# Reshaping a helical minibinder on a resolvase domain

The surface this binder covers is a mostly hydrophobic patch of helix and strand, edged by loops and charged side chains, on the N-terminal domain of a bacterial resolvase. All structures and changes in binding described here come from computation, not experiment.

Target sequence: MFRAGLYARVSTDDQQTMPLQIRALREYTVRRGWMIALQVKEIGSGASERQLREKLLEAARRREIDVVLVWRLDRWGRSVADLLATLQELEHLGVGFVSLTEALDL

Starting binder: QEDEDARRRREKRRRKHRKRFRRLIKIFWRNLKRFKRNGNPEEFVTTAEKEFKAASDDESDVSDLIKFVKFIVKKFAR

Structure prediction before any mutation:
């Protein structure tokens, strides 16, 4: 059974869309037959907001999840360097990455 | 006053970087959709590179995005 780590992020000005993000991610896990091992919700911007994303990365390092699932790449990464570095780490760990909007399944 | 101006300049630079990042991701997404339709990995790499360069003067970001596109092509070939 694949164990998914879900990551959802919205700005403080756009909090109303969080339930829509979560619903889409959860529906996708059902379609794929995955279980939800961890769900992380993050609101806002700035460096301190990445602490909650860090929970998913720590779970990946501990082999507690098999795949990370996000709505869009810009919910996960704040910059090109950040996106590339984190996705390369997940690849090294053998943890998958899925972004629904881009239909990207690594 | 000097500290406040420096803070405002840092915030303005951060907003500018986020906007550029989002634009580059939109370009990536358009090119990824095209690649999925036509299955042409060489076209994906070359067209995305052209469009990234047109959208950003930051050569480091463009270089990293090209590496990312090539990484994606490699994953889809498997």
């Amino acid at each position: 059974m694949f164990r998914a780590g879900l990551y959802a992020r919205v700005s403080t000005d756009d909090q109303q869309t969080m339930p829509l993000q979560i619903r889409a991610l959860r529906e996708y896990t059902v379609r794929r037959g995955w279980m939800i091992a961890l769900q992380v919700k993050e609101i806002g911007s700035g460096a301190s907001e990445r602490q909650l994303r860090e929970k998913l990365l720590e779970a990946a390092r501990r082999r507690e999840i098999d795949v990370v699932l996000v709505w869009r790449l810009d919910r996960w990464g704040r910059s090109v360097a950040d996106l590339l570095a984190t996705l390369q780490e997940l690849e090294h760990l053998g943890v998958g990455f899925v972004s629904l909007t881009e239909a990207l399944d690594l | 006053q000097e500290d406040e101006d420096a803070r405002r300049r840092r915030e303005k630079r951060r907003r500018k970087h986020r906007k550029r990042f989002r634009r580059l991701i939109k370009i990536f997404w358009r090119n990824l959709k095209r690649f999925k339709r036509n299955g042409n990995p060489e076209e994906f790499v070359t067209t995305a590179e052209k469009e990234f360069k047109a959208a950003s003067d930051d050569e480091s970001d463009v270089s990293d995005l090209i590496k990312f596109v090539k990484f994606i092509v490699k994953k889809f070939a498997r």

The binder meets the target with its first and third helices. Each step edits the reference, the best design so far, which at first is the starting binder.

## I25T + L65K + I72M

What happens with I25T in the first helix and L65K + I72M in the third? Predicted affinity decreases sharply. In the reference, I25 rests on target L73, L65 on V80, and I72 on L104 and L106. The variant cannot be placed reliably. Adding polar groups to hydrophobic contacts may hurt, but the three effects are inseparable here.

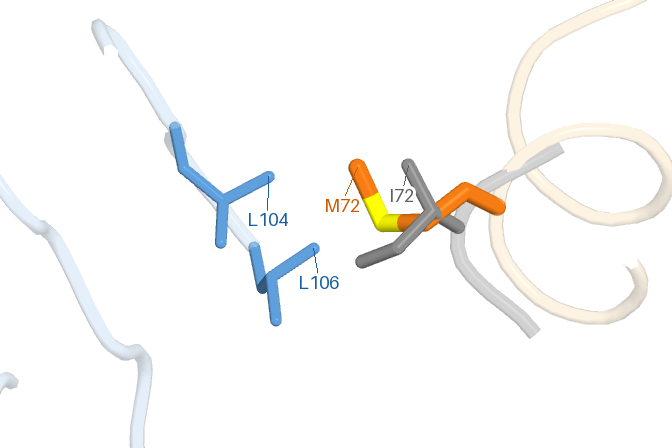
I72M, laid onto the reference pose near target L104 and L106, with the old side chain gray, the new one orange and target residues blue. Only one of the repeated predictions is pictured each time, with dashes for its possible hydrogen bonds; the description keeps to bonds found in a majority of the models.

## F21L + F71L

How does F21L + F71L, trading two rings for leucines, fare? It brings a large decrease in predicted affinity. Binder F21 lies across target D74 and the loop from G77 to V80, while F71 lies against E91. Leucine is smaller and lacks a flat face, though without a dependable pose the cause stays open.

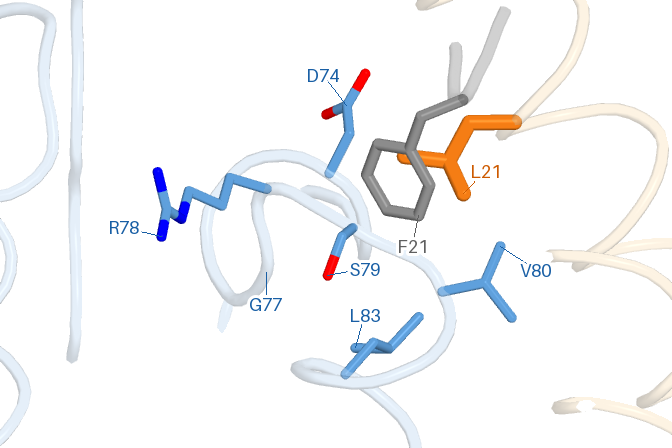
F21L beside target D74, G77 to V80 and L83.

## F71L

And F71L by itself? Predicted affinity again decreases steeply, and the binding mode is uncertain. Binder F71 probably covers the hydrocarbon stem of target E91 better than leucine can. Since this edit suffices for a large loss, the previous step says little about F21L.

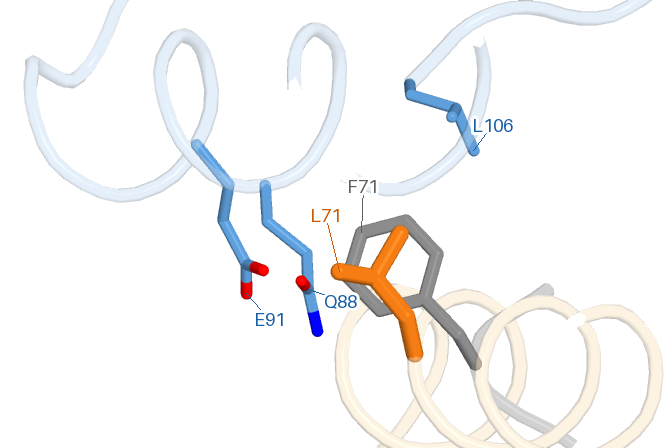
F71L with target Q88, E91 and L106.

## D61M + K75H

What does D61M + K75H do in the third helix? Predicted affinity decreases greatly. Binder D61 touches target V80, and K75 forms a salt bridge with E91 while leaning on L106. Histidine is shorter than lysine and usually neutral, but no trustworthy pose emerges and either edit could be responsible.

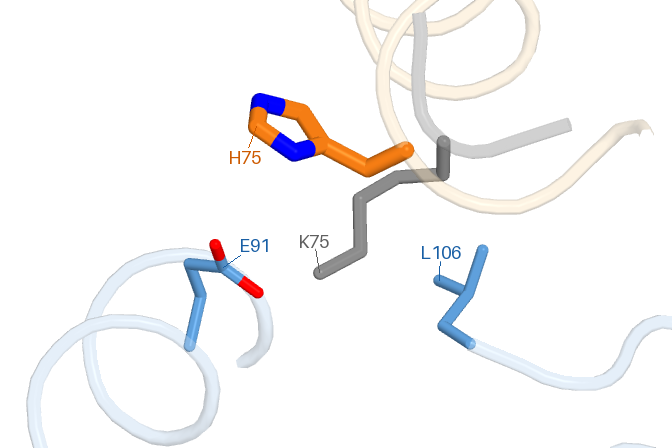
K75H, overlaid on the reference pose, with target E91 and L106.

## I25T

What comes of I25T alone? Predicted affinity decreases, though less than in the triple edit. Threonine keeps isoleucine's branching but is smaller and carries a hydroxyl, which likely suits target L73 poorly. The variant's placement is unresolved.

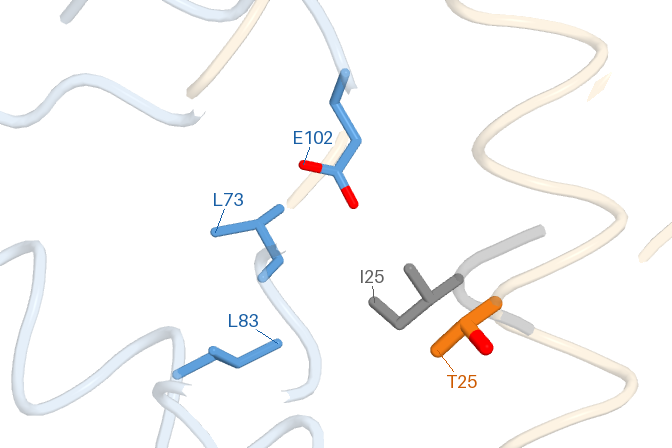
I25T among target L73, L83 and E102.

## K36L

What follows from K36L in the first helix? The decrease in predicted affinity is large. Binder K36 donates a hydrogen bond to the backbone of target A103, which a leucine side chain cannot do. Losing that anchor may explain why the model finds no convincing pose.

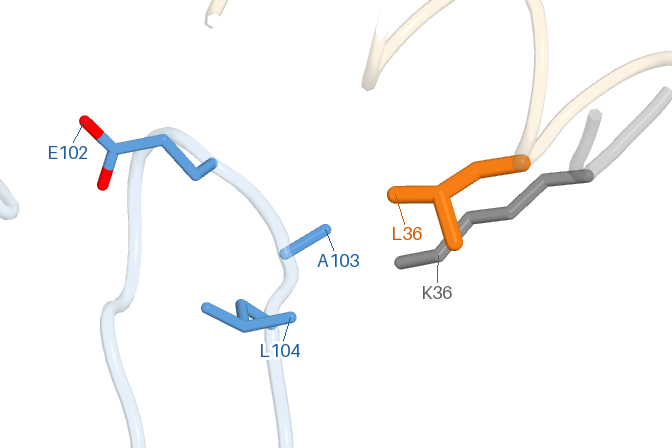
K36L next to target E102, A103 and L104.

## D64M + I72L + K75D

How does the third helix take D64M + I72L + K75D? Predicted affinity decreases heavily. Binder D64 touches target V80, I72 meets L104 and L106, and K75 pairs with E91. An aspartate facing E91 could be repelled, but simultaneous edits and an uncertain pose leave that a guess.

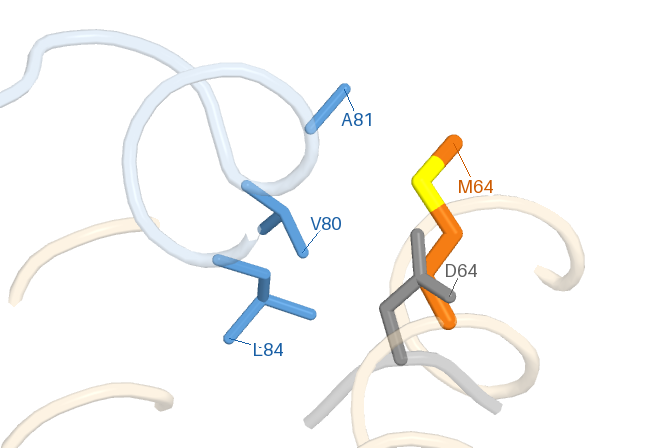
D64M near target V80, A81 and L84.

## F21W

What does the larger ring of F21W bring? A decrease in predicted affinity. Binder F21 fits against target D74 and the G77 to V80 loop, where tryptophan may be too bulky. No reliable pose is available to confirm this.

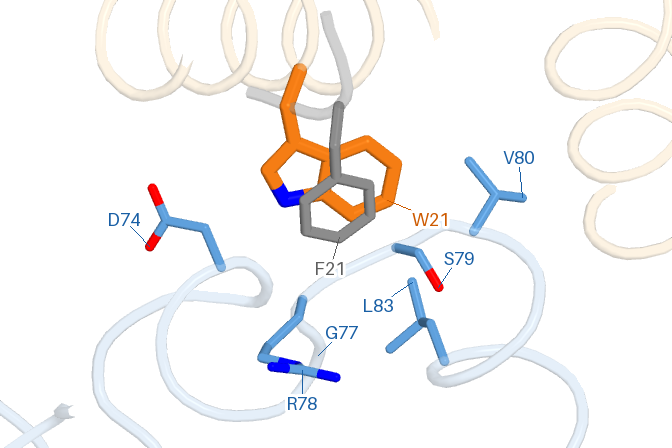
F21W against target D74, G77 to V80 and L83.

## I72V

What does removing one carbon with I72V do? Predicted affinity increases, and this variant becomes the reference. Binder V72 keeps target L104 and lets go of L106. Meanwhile binder F68 leaves L83 and reaches L104 and L106, and binder F28 gains L104. The smaller side chain seems to let its neighbours settle onto the target's strand.

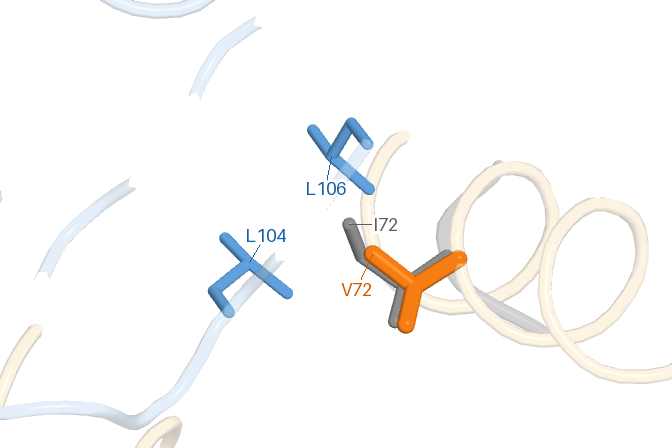
I72V beside target L104 and L106.

## L32V + D64T

Where does L32V + D64T lead? To a steep decrease in predicted affinity. In the reference, binder L32 touches target L104 and D64 touches L84. Both replacements branch next to the backbone, which helices tend to disfavor, and valine has less reach than leucine. The pose is uncertain, and neither edit is isolated.

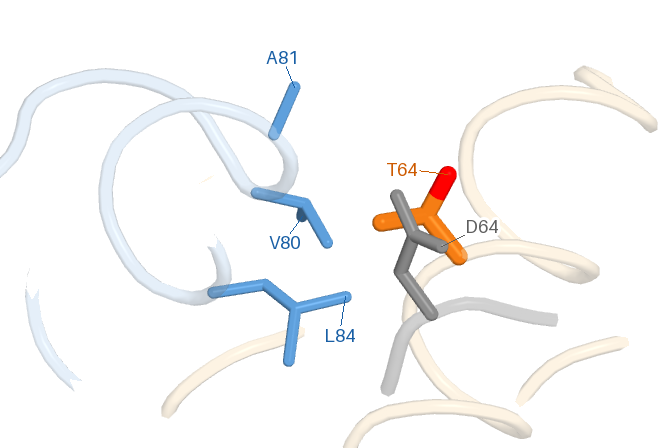
D64T with target V80, A81 and L84.

## R18Y

What changes with R18Y in the first helix? Predicted affinity increases, so the edit is kept. Binder R18 had no lasting hold on the target. Y18 lies against G46, A47, D74 and R78, and hydrogen-bonds to R9 and the backbone of D74. A ring tipped with a hydroxyl appears well suited to this polar edge. Binder R22 also gains a salt bridge with D74, although it comes close to the like charge of target R72.

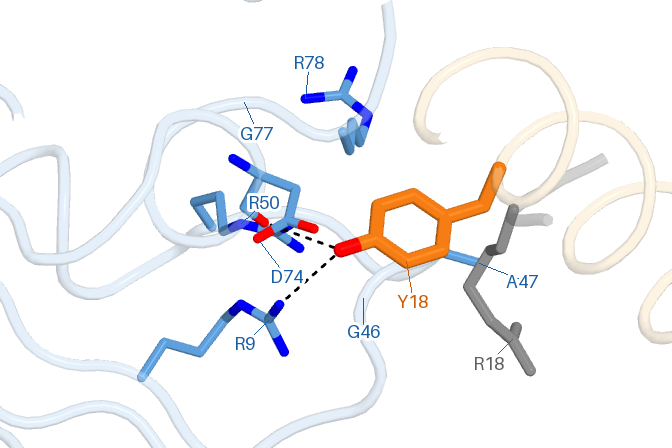
R18Y among target R9, G46, A47, R50, D74, G77 and R78.

## V72W

How does the reference respond to V72W? Its predicted affinity decreases sharply. Binder V72 sits on target L104, and the tryptophan variant has no credible placement. Together with the earlier gain from valine, this suggests that room here is limited.

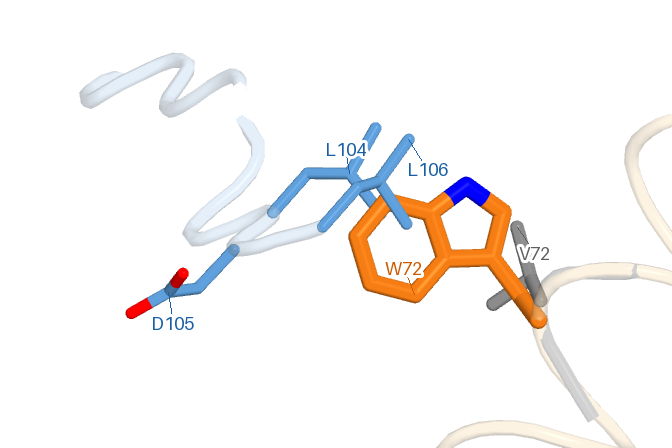
V72W, superimposed on the reference pose, by target L104, D105 and L106.

## D61F

What about D61F, which swaps an acid for a ring? Predicted affinity decreases greatly. Binder D61 touched target V80, but F61 finds no steady partner. Contacts shift elsewhere too: binder F28 and F68 lose L104, D64 moves from L84 to V80, F68 gains L73 and F71 gains L84. The ring may disturb how the helices sit while adding no packing of its own.

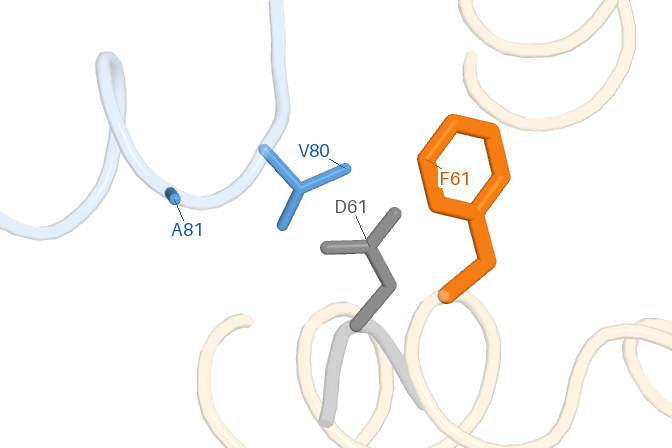
D61F near target V80 and A81.

## Y18E + F21Y + F68Y

What is the effect of Y18E + F21Y + F68Y? A large decrease in predicted affinity, with the binding mode left unclear. Glutamate removes the Y18 ring that packs around target A47 and R78. The tyrosines add hydroxyls where binder F21 meets V80 and L83, and where F68 meets L84, L87, L104 and L106. Any of these could be costly.

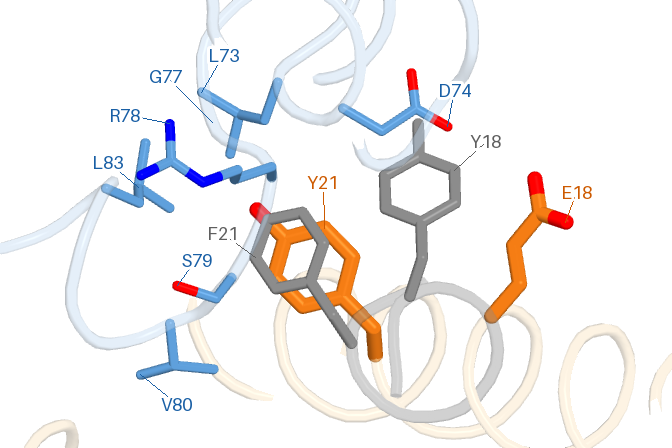
F21Y and Y18E, with target L73, D74, G77 to V80 and L83.

## I25L + F68L

How does I25L + F68L, a leucine in each helix, turn out? Predicted affinity increases, and both edits carry forward. Binder L25 keeps target L73 and adds D74. L68 only grazes L83, L84 and L87, giving up the broad packing of F68. Binder L32 takes over L104 from F28, and K67 reaches L84. Leucine's preference for helices may help, but the contacts neither clearly explain the gain nor single out one edit.

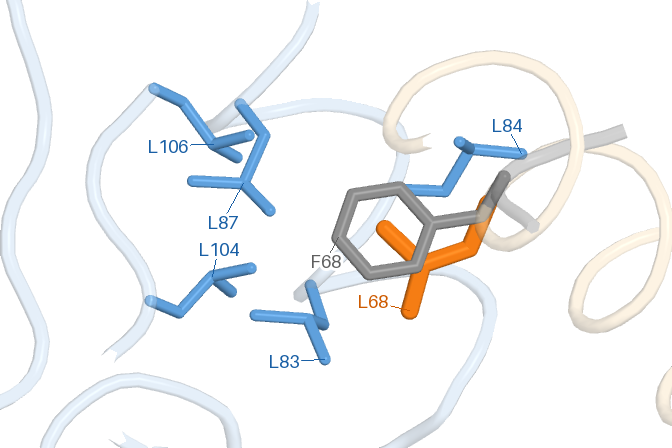
F68L among target L83, L84, L87, L104 and L106.

## R15F + F28Y

What do the aromatic substitutions R15F + F28Y produce? Predicted affinity decreases by a wide margin. Binder R15 only brushes target A47, while F28 rests on L73. A hydroxyl may be unwelcome beside that leucine, or the new phenylalanine may be at fault; the model offers no firm pose to decide.

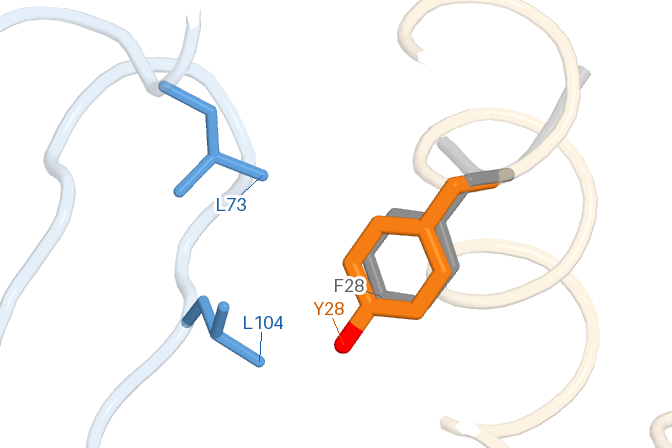
F28Y, placed on the reference pose, near target L73 and L104.

## R14E + L65M + K75M

What results from R14E + L65M + K75M? Predicted affinity increases, making this the reference. Binder R14 lay on target A47, whereas E14 merely skims A47 and R78. M65 keeps the contact with V80. M75 gives up the salt bridge but packs against E91 and L106, so a long uncharged side chain can apparently serve here. Binder F71 gains L87 and Q88, D64 gains V80, and F21 loses D74. The credit belongs to the group.

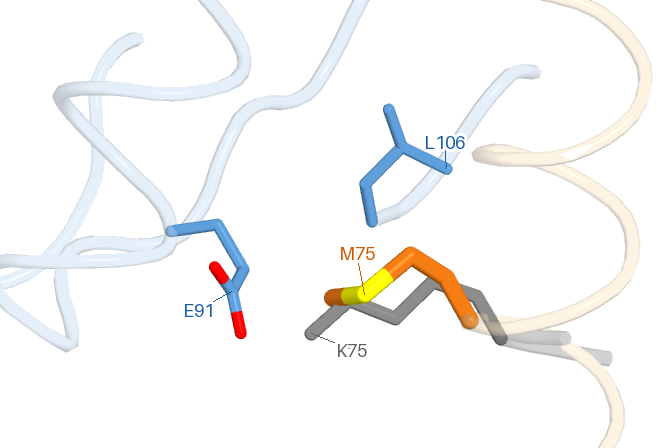
K75M with target E91 and L106.

## The resulting design

The best design overall carries R14E + R18Y + I25L + L65M + F68L + I72V + K75M. Its predicted affinity is far above the starting binder's, and its interface is modelled with confidence.

Final binder: QEDEDARRRREKRERKHYKRFRRLLKIFWRNLKRFKRNGNPEEFVTTAEKEFKAASDDESDVSDMIKLVKFVVKMFAR

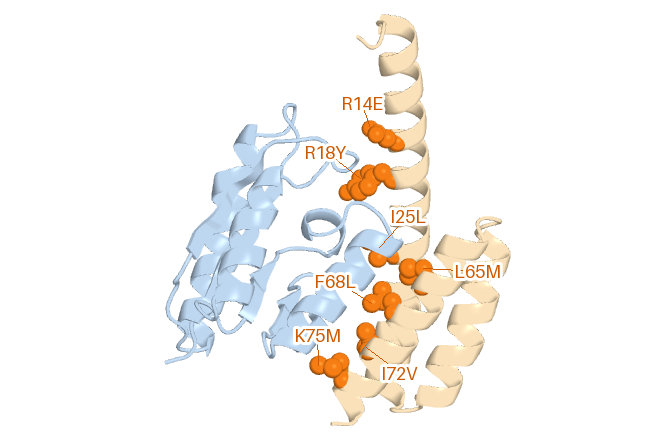
The whole final complex, with the target pale blue, the binder pale orange and side chains that differ from the start as orange spheres.

## What this target wants

On the binder's first helix, the predictions favor tyrosine at 18 for packing and hydrogen bonds near target R9 and D74, phenylalanine at 21 against the G77 to V80 loop, and lysine at 36 for the backbone of A103. Between them, hydrophobic L25 and F28 cover target L73, W29 meets T101 and E102, and L32 meets L104.

On the third helix, they favor phenylalanine at 71 across target L87, Q88, E91 and L106, and a small valine at 72 that shares L104 and L106 with binder F76. Binder D61, D64 and M65 surround V80. Methionine at 65 and 75 and leucine at 68 are supported only in combination with other edits.

The predictions disfavor tryptophan at 21 or 72, phenylalanine at 61, threonine at 25, and leucine at 36 or 71. Fitting each side chain to its local space appears to matter more than adding hydrophobic bulk.